The target is a DUF551 domain-containing protein from Enterobacteriaceae, and the sequence used here may be just one domain of it.

Target sequence: MVQEMIMEWVKCSERMPEIRKTVIGWNGYGVRQCVYTRNDYAKTQKGREPRFETVTWIWHGVTHWMPLPEPPTE

The site is mostly loops, edged by short pieces of strand and helix, and it mixes aromatic side chains with charged ones. The starting design is an 89-residue minibinder that meets it with an N-terminal loop and several helices.

Starting binder: HFNFFFAYFQPKHLEHEFDNMAKSMLEKFEENPELLESEGEFKELKKALKKLKKKFKKASEGTRRFILFLFDTLSPKESLKVVIKLANA

Folding the sequences together gives this model.
């Protein structure tokens, strides 16, 4: 095992990312860059709950996420 | 040039992603009804998504990926117009 290259998925059941944080998500059938965000202007409480979104759309079914890698330091 | 979020789907999962997209499209217009020109337009979108799903299932892998790519790059209003156009083509 190459420990320095291990990428760890975080379970949504354990911990969600910060609001408006762009992450890599897994929803059971796809890996996708997405953002954990909320629509503060939604008229219903359900519509204002945080969710994962693509650029434009809610992306349903996300169960795991990981942070984007940081750029190299120099 | 386009702004993308990275995405990867195995070919066997493209229909699942279409379903996810269709659900999200309906939810977007439910949350933002001002984006619709009329209530009739929302009903038209629902019908078009069902028709497009049938065409999507029969399409080549390349066509299926292109359709999903369009929805990643188009605005909600543009996406609605494209769905209706493709469904009725």

All structures and outcomes here are computed, with each predicted complex judged at its interface, and nothing is measured. Substitutions are always in the binder, and each mutant is built on the running best, initially the starting design.

Q: Binder Phe6 lies against target Val31 and Arg32 and hydrogen-bonds to Gln33. Binder His16 touches target Tyr29, and Ser24 bonds to the backbone of target Ile58. Do F6Q, H16M and S24T give a stronger predicted partner?

A: No, a weaker one, with no dependable placement on the target. Threonine keeps the hydroxyl, but its extra methyl may crowd the close approach to the backbone.

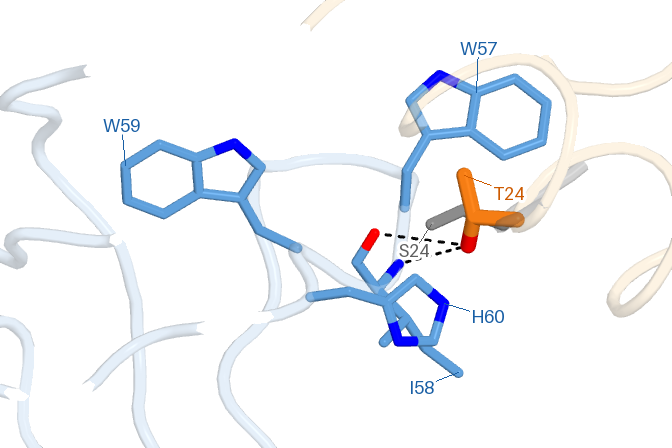
S24T near target Trp57, Ile58, Trp59 and His60, with the old side chain gray, the new one orange and target residues blue. Throughout, dashed lines are the polar contacts of just the one model drawn; only those that persist from model to model count as bonds in the text.

Q: Binder Ala7 touches target Arg32, while Glu31 and Asp72 form salt bridges with target Arg51 and Arg32, respectively. Which way does predicted binding move with A7P, E31R and D72F?

A: Sharply downward, and the binder's position becomes uncertain. One plausible cause is that E31R puts a positive charge where the target already has one.

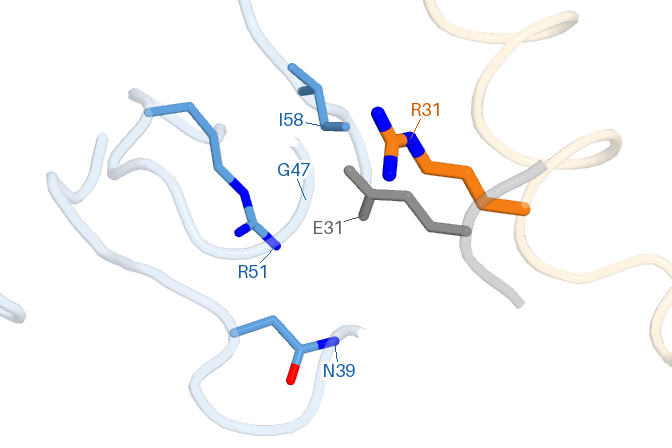
E31R with target Asn39, Gly47, Arg51 and Ile58.

Q: Binder Phe5 rests on target Gln33, Cys34, Thr54 and Val55. Binder Glu17 hydrogen-bonds to target Trp59, and Glu27 to target His60 while touching Ile58. Is the F5V, E17K, E27M mutant predicted to outperform the running best?

A: No, it underperforms badly and finds no clear docking. Valine probably covers less of the patch than the ring does, and methionine is a poor hydrogen-bond partner for histidine.

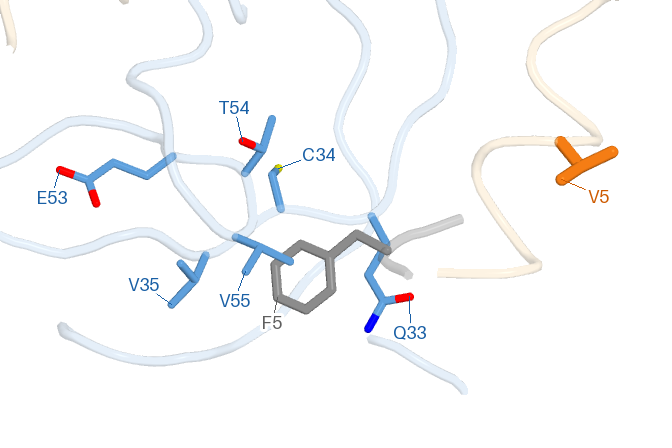
F5V, laid onto the earlier design's pose, near target Gln33, Cys34, Thr54 and Val55.

Q: Binder Lys23 and Glu27 both meet target His60, and Asp72 pairs with target Arg32. Do K23E, E27I and D72Q leave predicted binding increased, decreased or unchanged?

A: Greatly decreased, with no reliable complex. Isoleucine could still touch target Ile58, but it has no polar group to offer His60, which may matter.

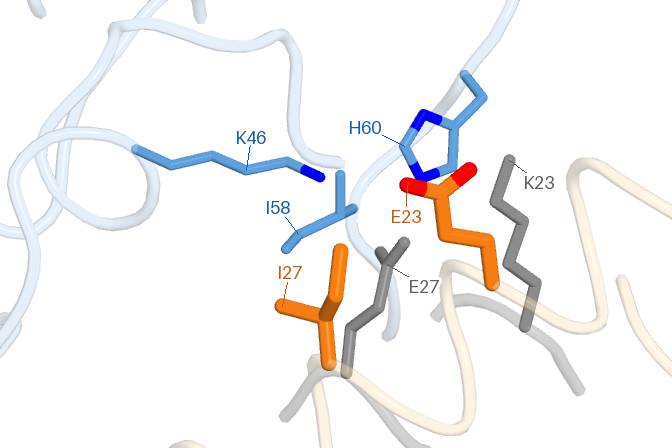
E27I and K23E beside target Lys46, Ile58 and His60.

Q: K23S, E27L and D72Q alter those same binder contacts with target His60 and Arg32. Is this a predicted upgrade or downgrade?

A: A large downgrade, again without a settled pose. A neutral residue at position 23 brings no rescue, so the added negative charge is unlikely to be the whole explanation for the previous result.

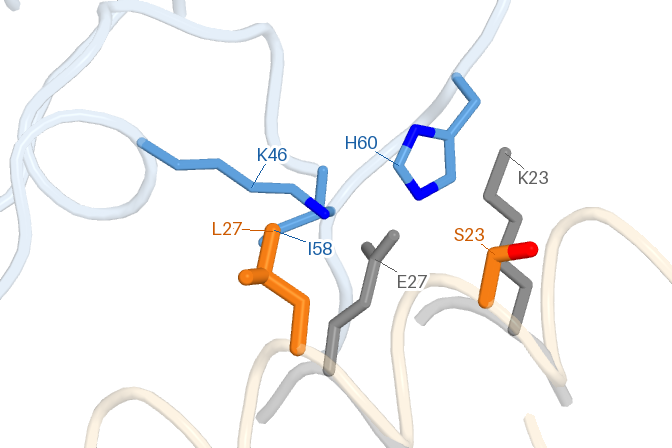
E27L and K23S beside target Lys46, Ile58 and His60.

Q: Binder Glu17 and Glu27 bond to target Trp59 and His60, and Leu74 grazes target Thr56. Do E17H, E27L and L74M make a stronger partner in the model?

A: No, a much weaker one, which cannot be placed with confidence. Glu27 is replaced here too, so suspicion of that change grows, although it is never made alone.

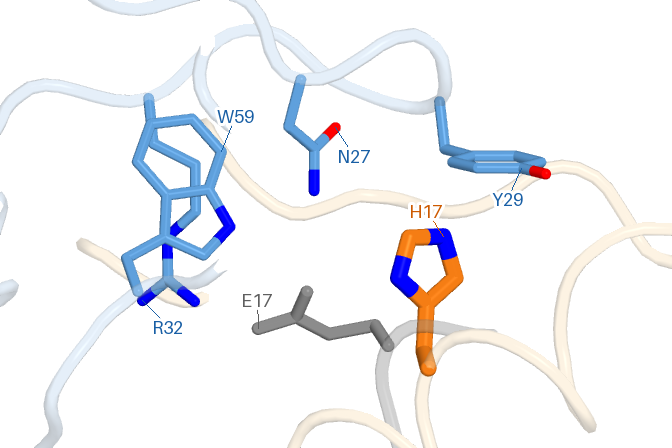
E17H among target Asn27, Tyr29, Arg32 and Trp59.

Q: Binder Phe4 only brushes target Gln33, while Ser24 and Glu27 hydrogen-bond to target Ile58 and His60. In which direction do F4H, S24A and E27Y take computed binding?

A: Downward, and the docking is unresolved. Alanine is small enough to fit but lacks serine's hydroxyl, so position 24 may need a hydrogen-bond donor as well as a compact shape.

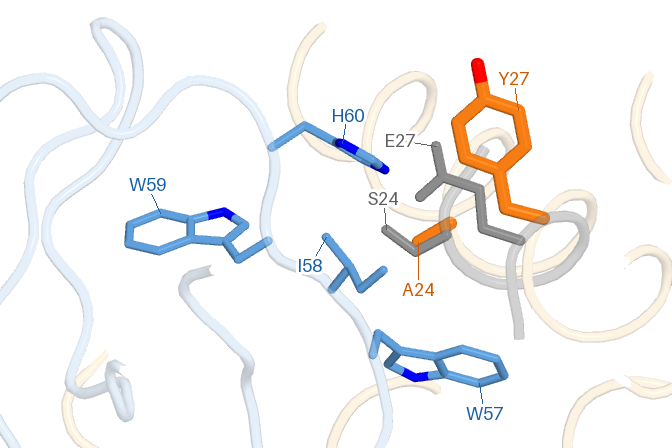
S24A and E27Y along target Trp57 to His60.

Q: Binder Ser24 and Glu27 both touch target Ile58, and Asn32 sits at the edge of target Asn39. Is the S24T, E27H, N32Q mutant expected to beat the running best?

A: No, it falls far short, with no trustworthy pose. All three replacements are polar, which suggests that polarity alone is insufficient without the matching reach and shape.

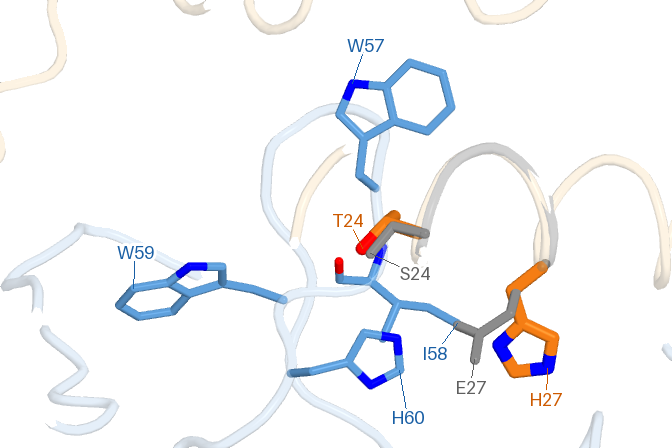
S24T and E27H, overlaid on the earlier design's pose, along target Trp57 to His60.

Q: Binder Phe5 covers the target patch around Gln33 and Val55, Ala7 touches target Arg32, and Met25 leans on target Trp57. How would you classify the predicted effect of F5W, A7V and M25G on binding?

A: Strongly decreased, leaving no well-defined complex. Glycine removes a side chain from the tryptophan and tends to loosen helices, while the bulkier loop residues may fit poorly.

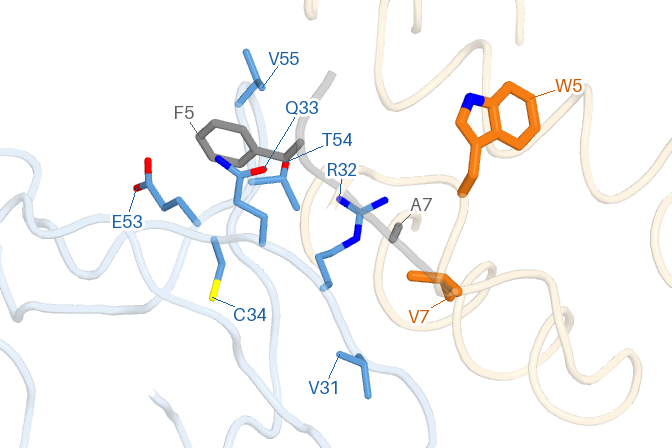
F5W and A7V, laid onto the earlier design's pose, near target Val31 to Cys34 and Glu53 to Val55.

Q: Binder Phe6 lies along target Val31 to Gln33, Met21 touches target Trp57, and Lys23 touches target His60. Are F6M, M21E and K23E an upgrade or a downgrade for modelled binding?

A: A steep downgrade, and the binding mode is unclear. M21E probably contributes, since burying a carboxylate against an aromatic face costs it its surrounding water.

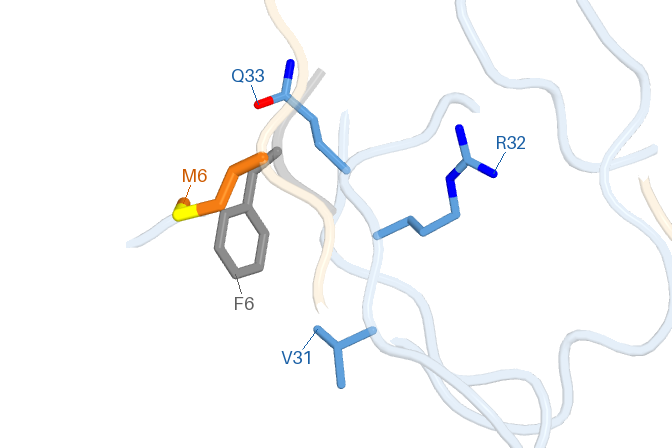
F6M next to target Val31, Arg32 and Gln33.

Q: Binder Glu17, Ser24 and Glu27 hydrogen-bond to target Trp59, Ile58 and His60, in that order. Do E17W, S24L and E27V yield a stronger predicted partner?

A: No, a far weaker one, with no convincing placement. Larger hydrophobic residues may crowd positions 17 and 24, and leucine cannot bond to the target backbone as serine does.

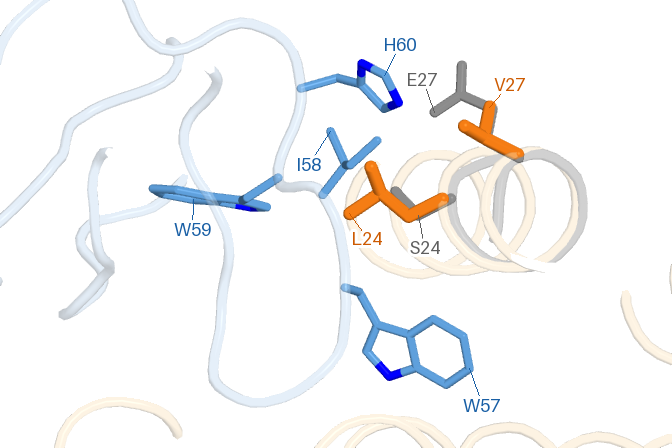
S24L and E27V, overlaid on the earlier design's pose, along target Trp57 to His60.

Q: Binder Met21 and Ser79 both touch target Trp57, and Asp72 makes its salt bridge with target Arg32. Which way do M21I, D72S and S79A shift predicted binding?

A: Upward, and this mutant becomes the running best. Binder Ile21 and Ala79 both sit against Trp57, perhaps giving it a snugger, less polar surround. Ser72 only skims target Val55 to Trp57, so the salt bridge is dispensable in this combination. Elsewhere, binder Phe5 gains contact with target Arg32, and Glu17 now touches and bonds to target Tyr29. No single substitution can be given the credit.

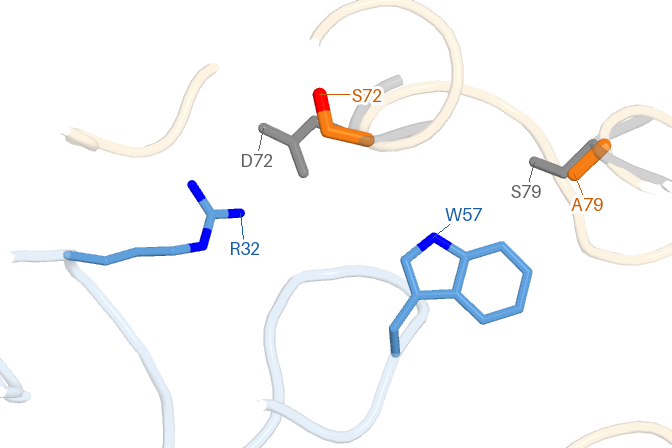
D72S and S79A with target Arg32 and Trp57.

Q: Binder His16 touches target Tyr29, Glu27 bonds to target His60, and Glu31 pairs with target Arg51. Does the H16N, E27H, E31Q mutant outperform the new running best in the prediction?

A: No, it underperforms. Binder Asn16 still meets Tyr29, but His27 only grazes target Ile58 and Gln31 has no lasting contact. Binder Phe6 also loses its contact with target Val31 and a bond to Gln33. The loss of both glutamates' polar links is the likeliest explanation.

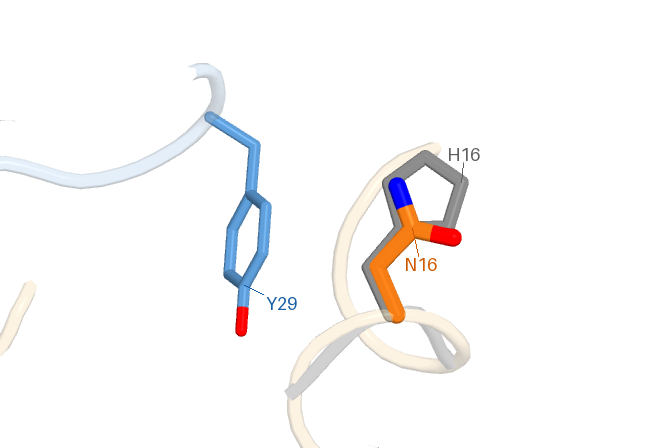
H16N beside target Tyr29.

Q: Binder Phe5 touches target Arg32, Gln33, Thr54 and Val55, and Phe9 touches target Tyr29, Gly30 and Trp59. Binder Asn20 bonds to target Tyr29 and the His60 backbone. Is computed binding increased, decreased or unchanged by F5I, F9L and N20K?

A: Heavily decreased, with no secure pose. Two aromatic rings are gone, and a long lysine probably cannot reproduce the short-range bonds of asparagine's amide.

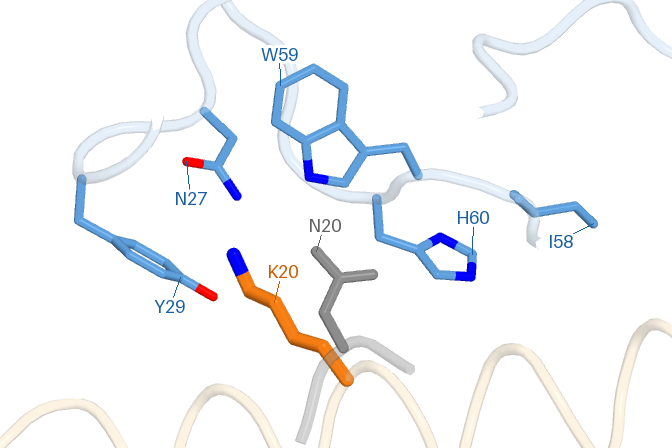
N20K among target Asn27, Tyr29, Ile58, Trp59 and His60.

Q: Binder Ala7 touches target Arg32, His13 rests on target Tyr29, and Ser72 skims target Val55 to Trp57. Do A7I, H13L and S72V amount to a predicted upgrade or downgrade?

A: A major downgrade, and the model cannot settle on a docking. Tyr29 may prefer a flat ring to leucine, and the branched replacements may be awkward at the two small positions.

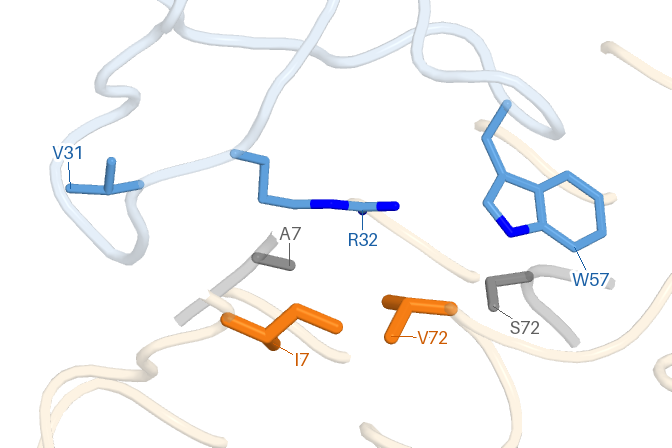
S72V and A7I with target Val31, Arg32 and Trp57.

Q: Binder His13 touches target Tyr29, Glu17 bonds to target Tyr29 and Trp59, and Glu78 has no regular contact. Do H13Y, E17V and E78G give a stronger predicted partner?

A: Yes, a much stronger one, and it takes over as the running best. Binder Tyr13 lies against Tyr29, while Val17 and Gly78 make no consistent contact. The binder shifts, so that His16 bonds to target Asn27, Asn20 bonds to the target's Ile58 backbone, and Glu27 touches Ile58. Meanwhile binder Phe5 leaves target Val55, and Phe6 gives up target Val31 and a backbone bond with Gln33.

The larger ring at position 13 and shorter side chain at 17 may let the first helix seat better, though their effects cannot be separated. The contacts suggest no role for E78G.

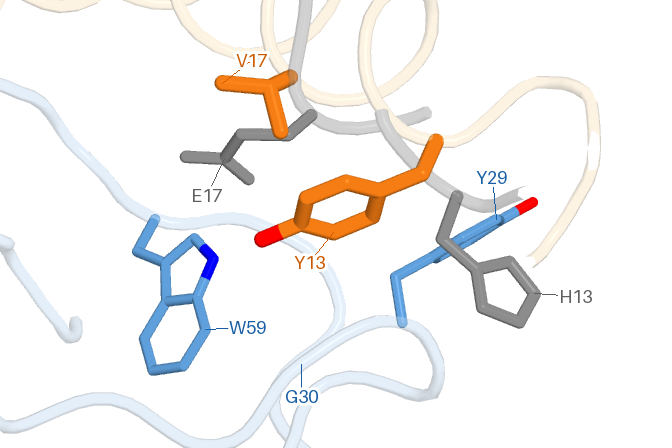
E17V and H13Y near target Tyr29, Gly30 and Trp59.

Q: Binder Lys23 touches target His60, while Arg64 and Phe69 make no steady contact with the target. In which direction does expected binding go with K23E, R64K and F69Y?

A: Far downward, and the pose becomes unreliable. K23E is the only change to a direct contact, making it the main suspect, but the other two could disturb the binder's own third helix.

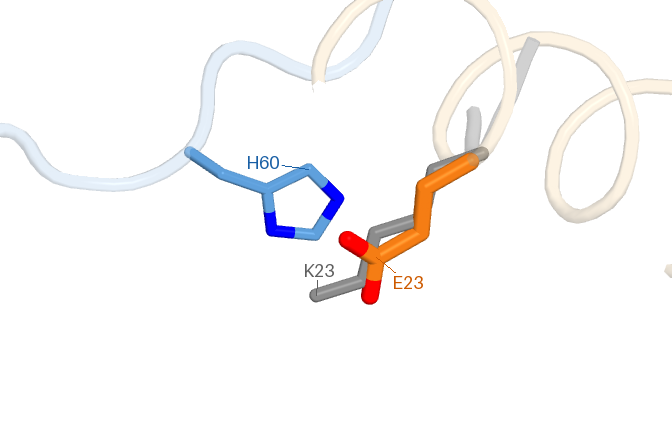
K23E beside target His60.

Q: Binder Lys28 forms a salt bridge with target Glu53, bonds to the Thr56 backbone and lies on Trp57, though close to the like-charged Arg51. Binder Ser72 brushes target Val55 and Trp57, and Leu80 has no regular contact. Is the K28Y, S72Q, L80K mutant predicted to outperform the running best?

A: No, it does far worse. Binder Tyr28 only grazes Trp57, Lys80 makes no lasting contact, and Gln72 bonds to target Arg32 and Thr56. The pose shifts and the N-terminal loop gains contacts, but binder His16 loses its bond to target Asn27, and Asn20 its hold on target Ile58 and Trp59. The gains apparently cannot offset these losses and the lysine's several jobs.

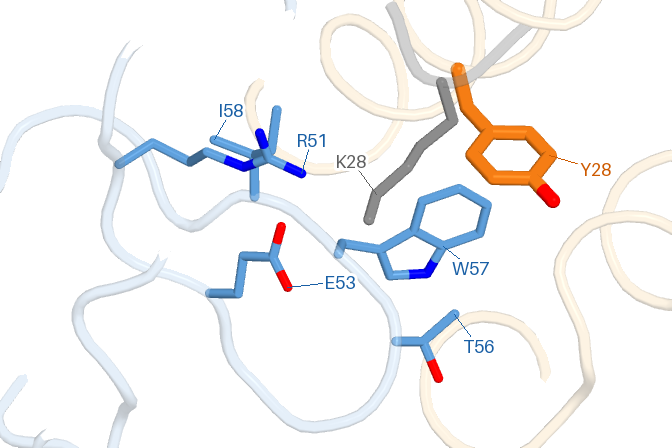
K28Y among target Arg51, Glu53, Thr56, Trp57 and Ile58.

Q: Binder Lys23 and Glu27 meet target His60, and Met25 touches target Trp57. How would you classify the modelled effect of K23P, M25A and E27N on binding?

A: Greatly decreased, with no firm placement. Proline probably disrupts the main binding helix, and the two shorter side chains may fall short of their partners.

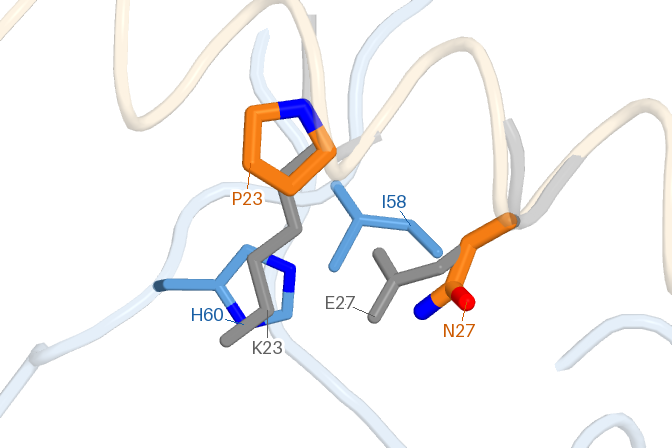
E27N and K23P, laid onto the earlier design's pose, near target Ile58 and His60.

The best design overall carries M21I, D72S and S79A together with H13Y, E17V and E78G. It is predicted to bind far better than the start, with a confidently modelled interface.

Final binder: HFNFFFAYFQPKYLEHVFDNIAKSMLEKFEENPELLESEGEFKELKKALKKLKKKFKKASEGTRRFILFLFSTLSPKGALKVVIKLANA

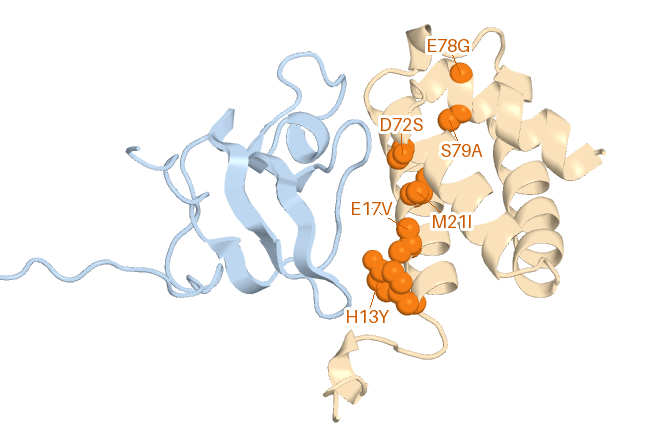
The whole final complex, with the target pale blue, the binder pale orange and side chains that differ from the start as orange spheres.

What does this target want? The predictions favor a helix laid along the target's Thr56 to His60 loop, with a largely nonpolar cradle for Trp57 formed by binder Ile21, Met25, Pro76, Ala79 and the stem of Lys28. They favor small polar side chains, binder Asn20 and Ser24, for bonding to that loop's backbone, which the binder's own backbone also engages at Phe71 and Leu74. Rings at binder positions 13 and 16 suit target Tyr29, with a compact valine at 17. The binder's N-terminal loop is not among the final design's main contacts.

Around this core, the predictions favor binder Lys23 and Glu27 at target His60, Lys28 at target Glu53, and Glu31 at target Arg51. Every mutant replacing one of these four fares worse, although always with other substitutions present. They disfavor bulk at binder position 24, an acid at 21, a positive charge at 31, and glycine or proline in the middle of the binding helix.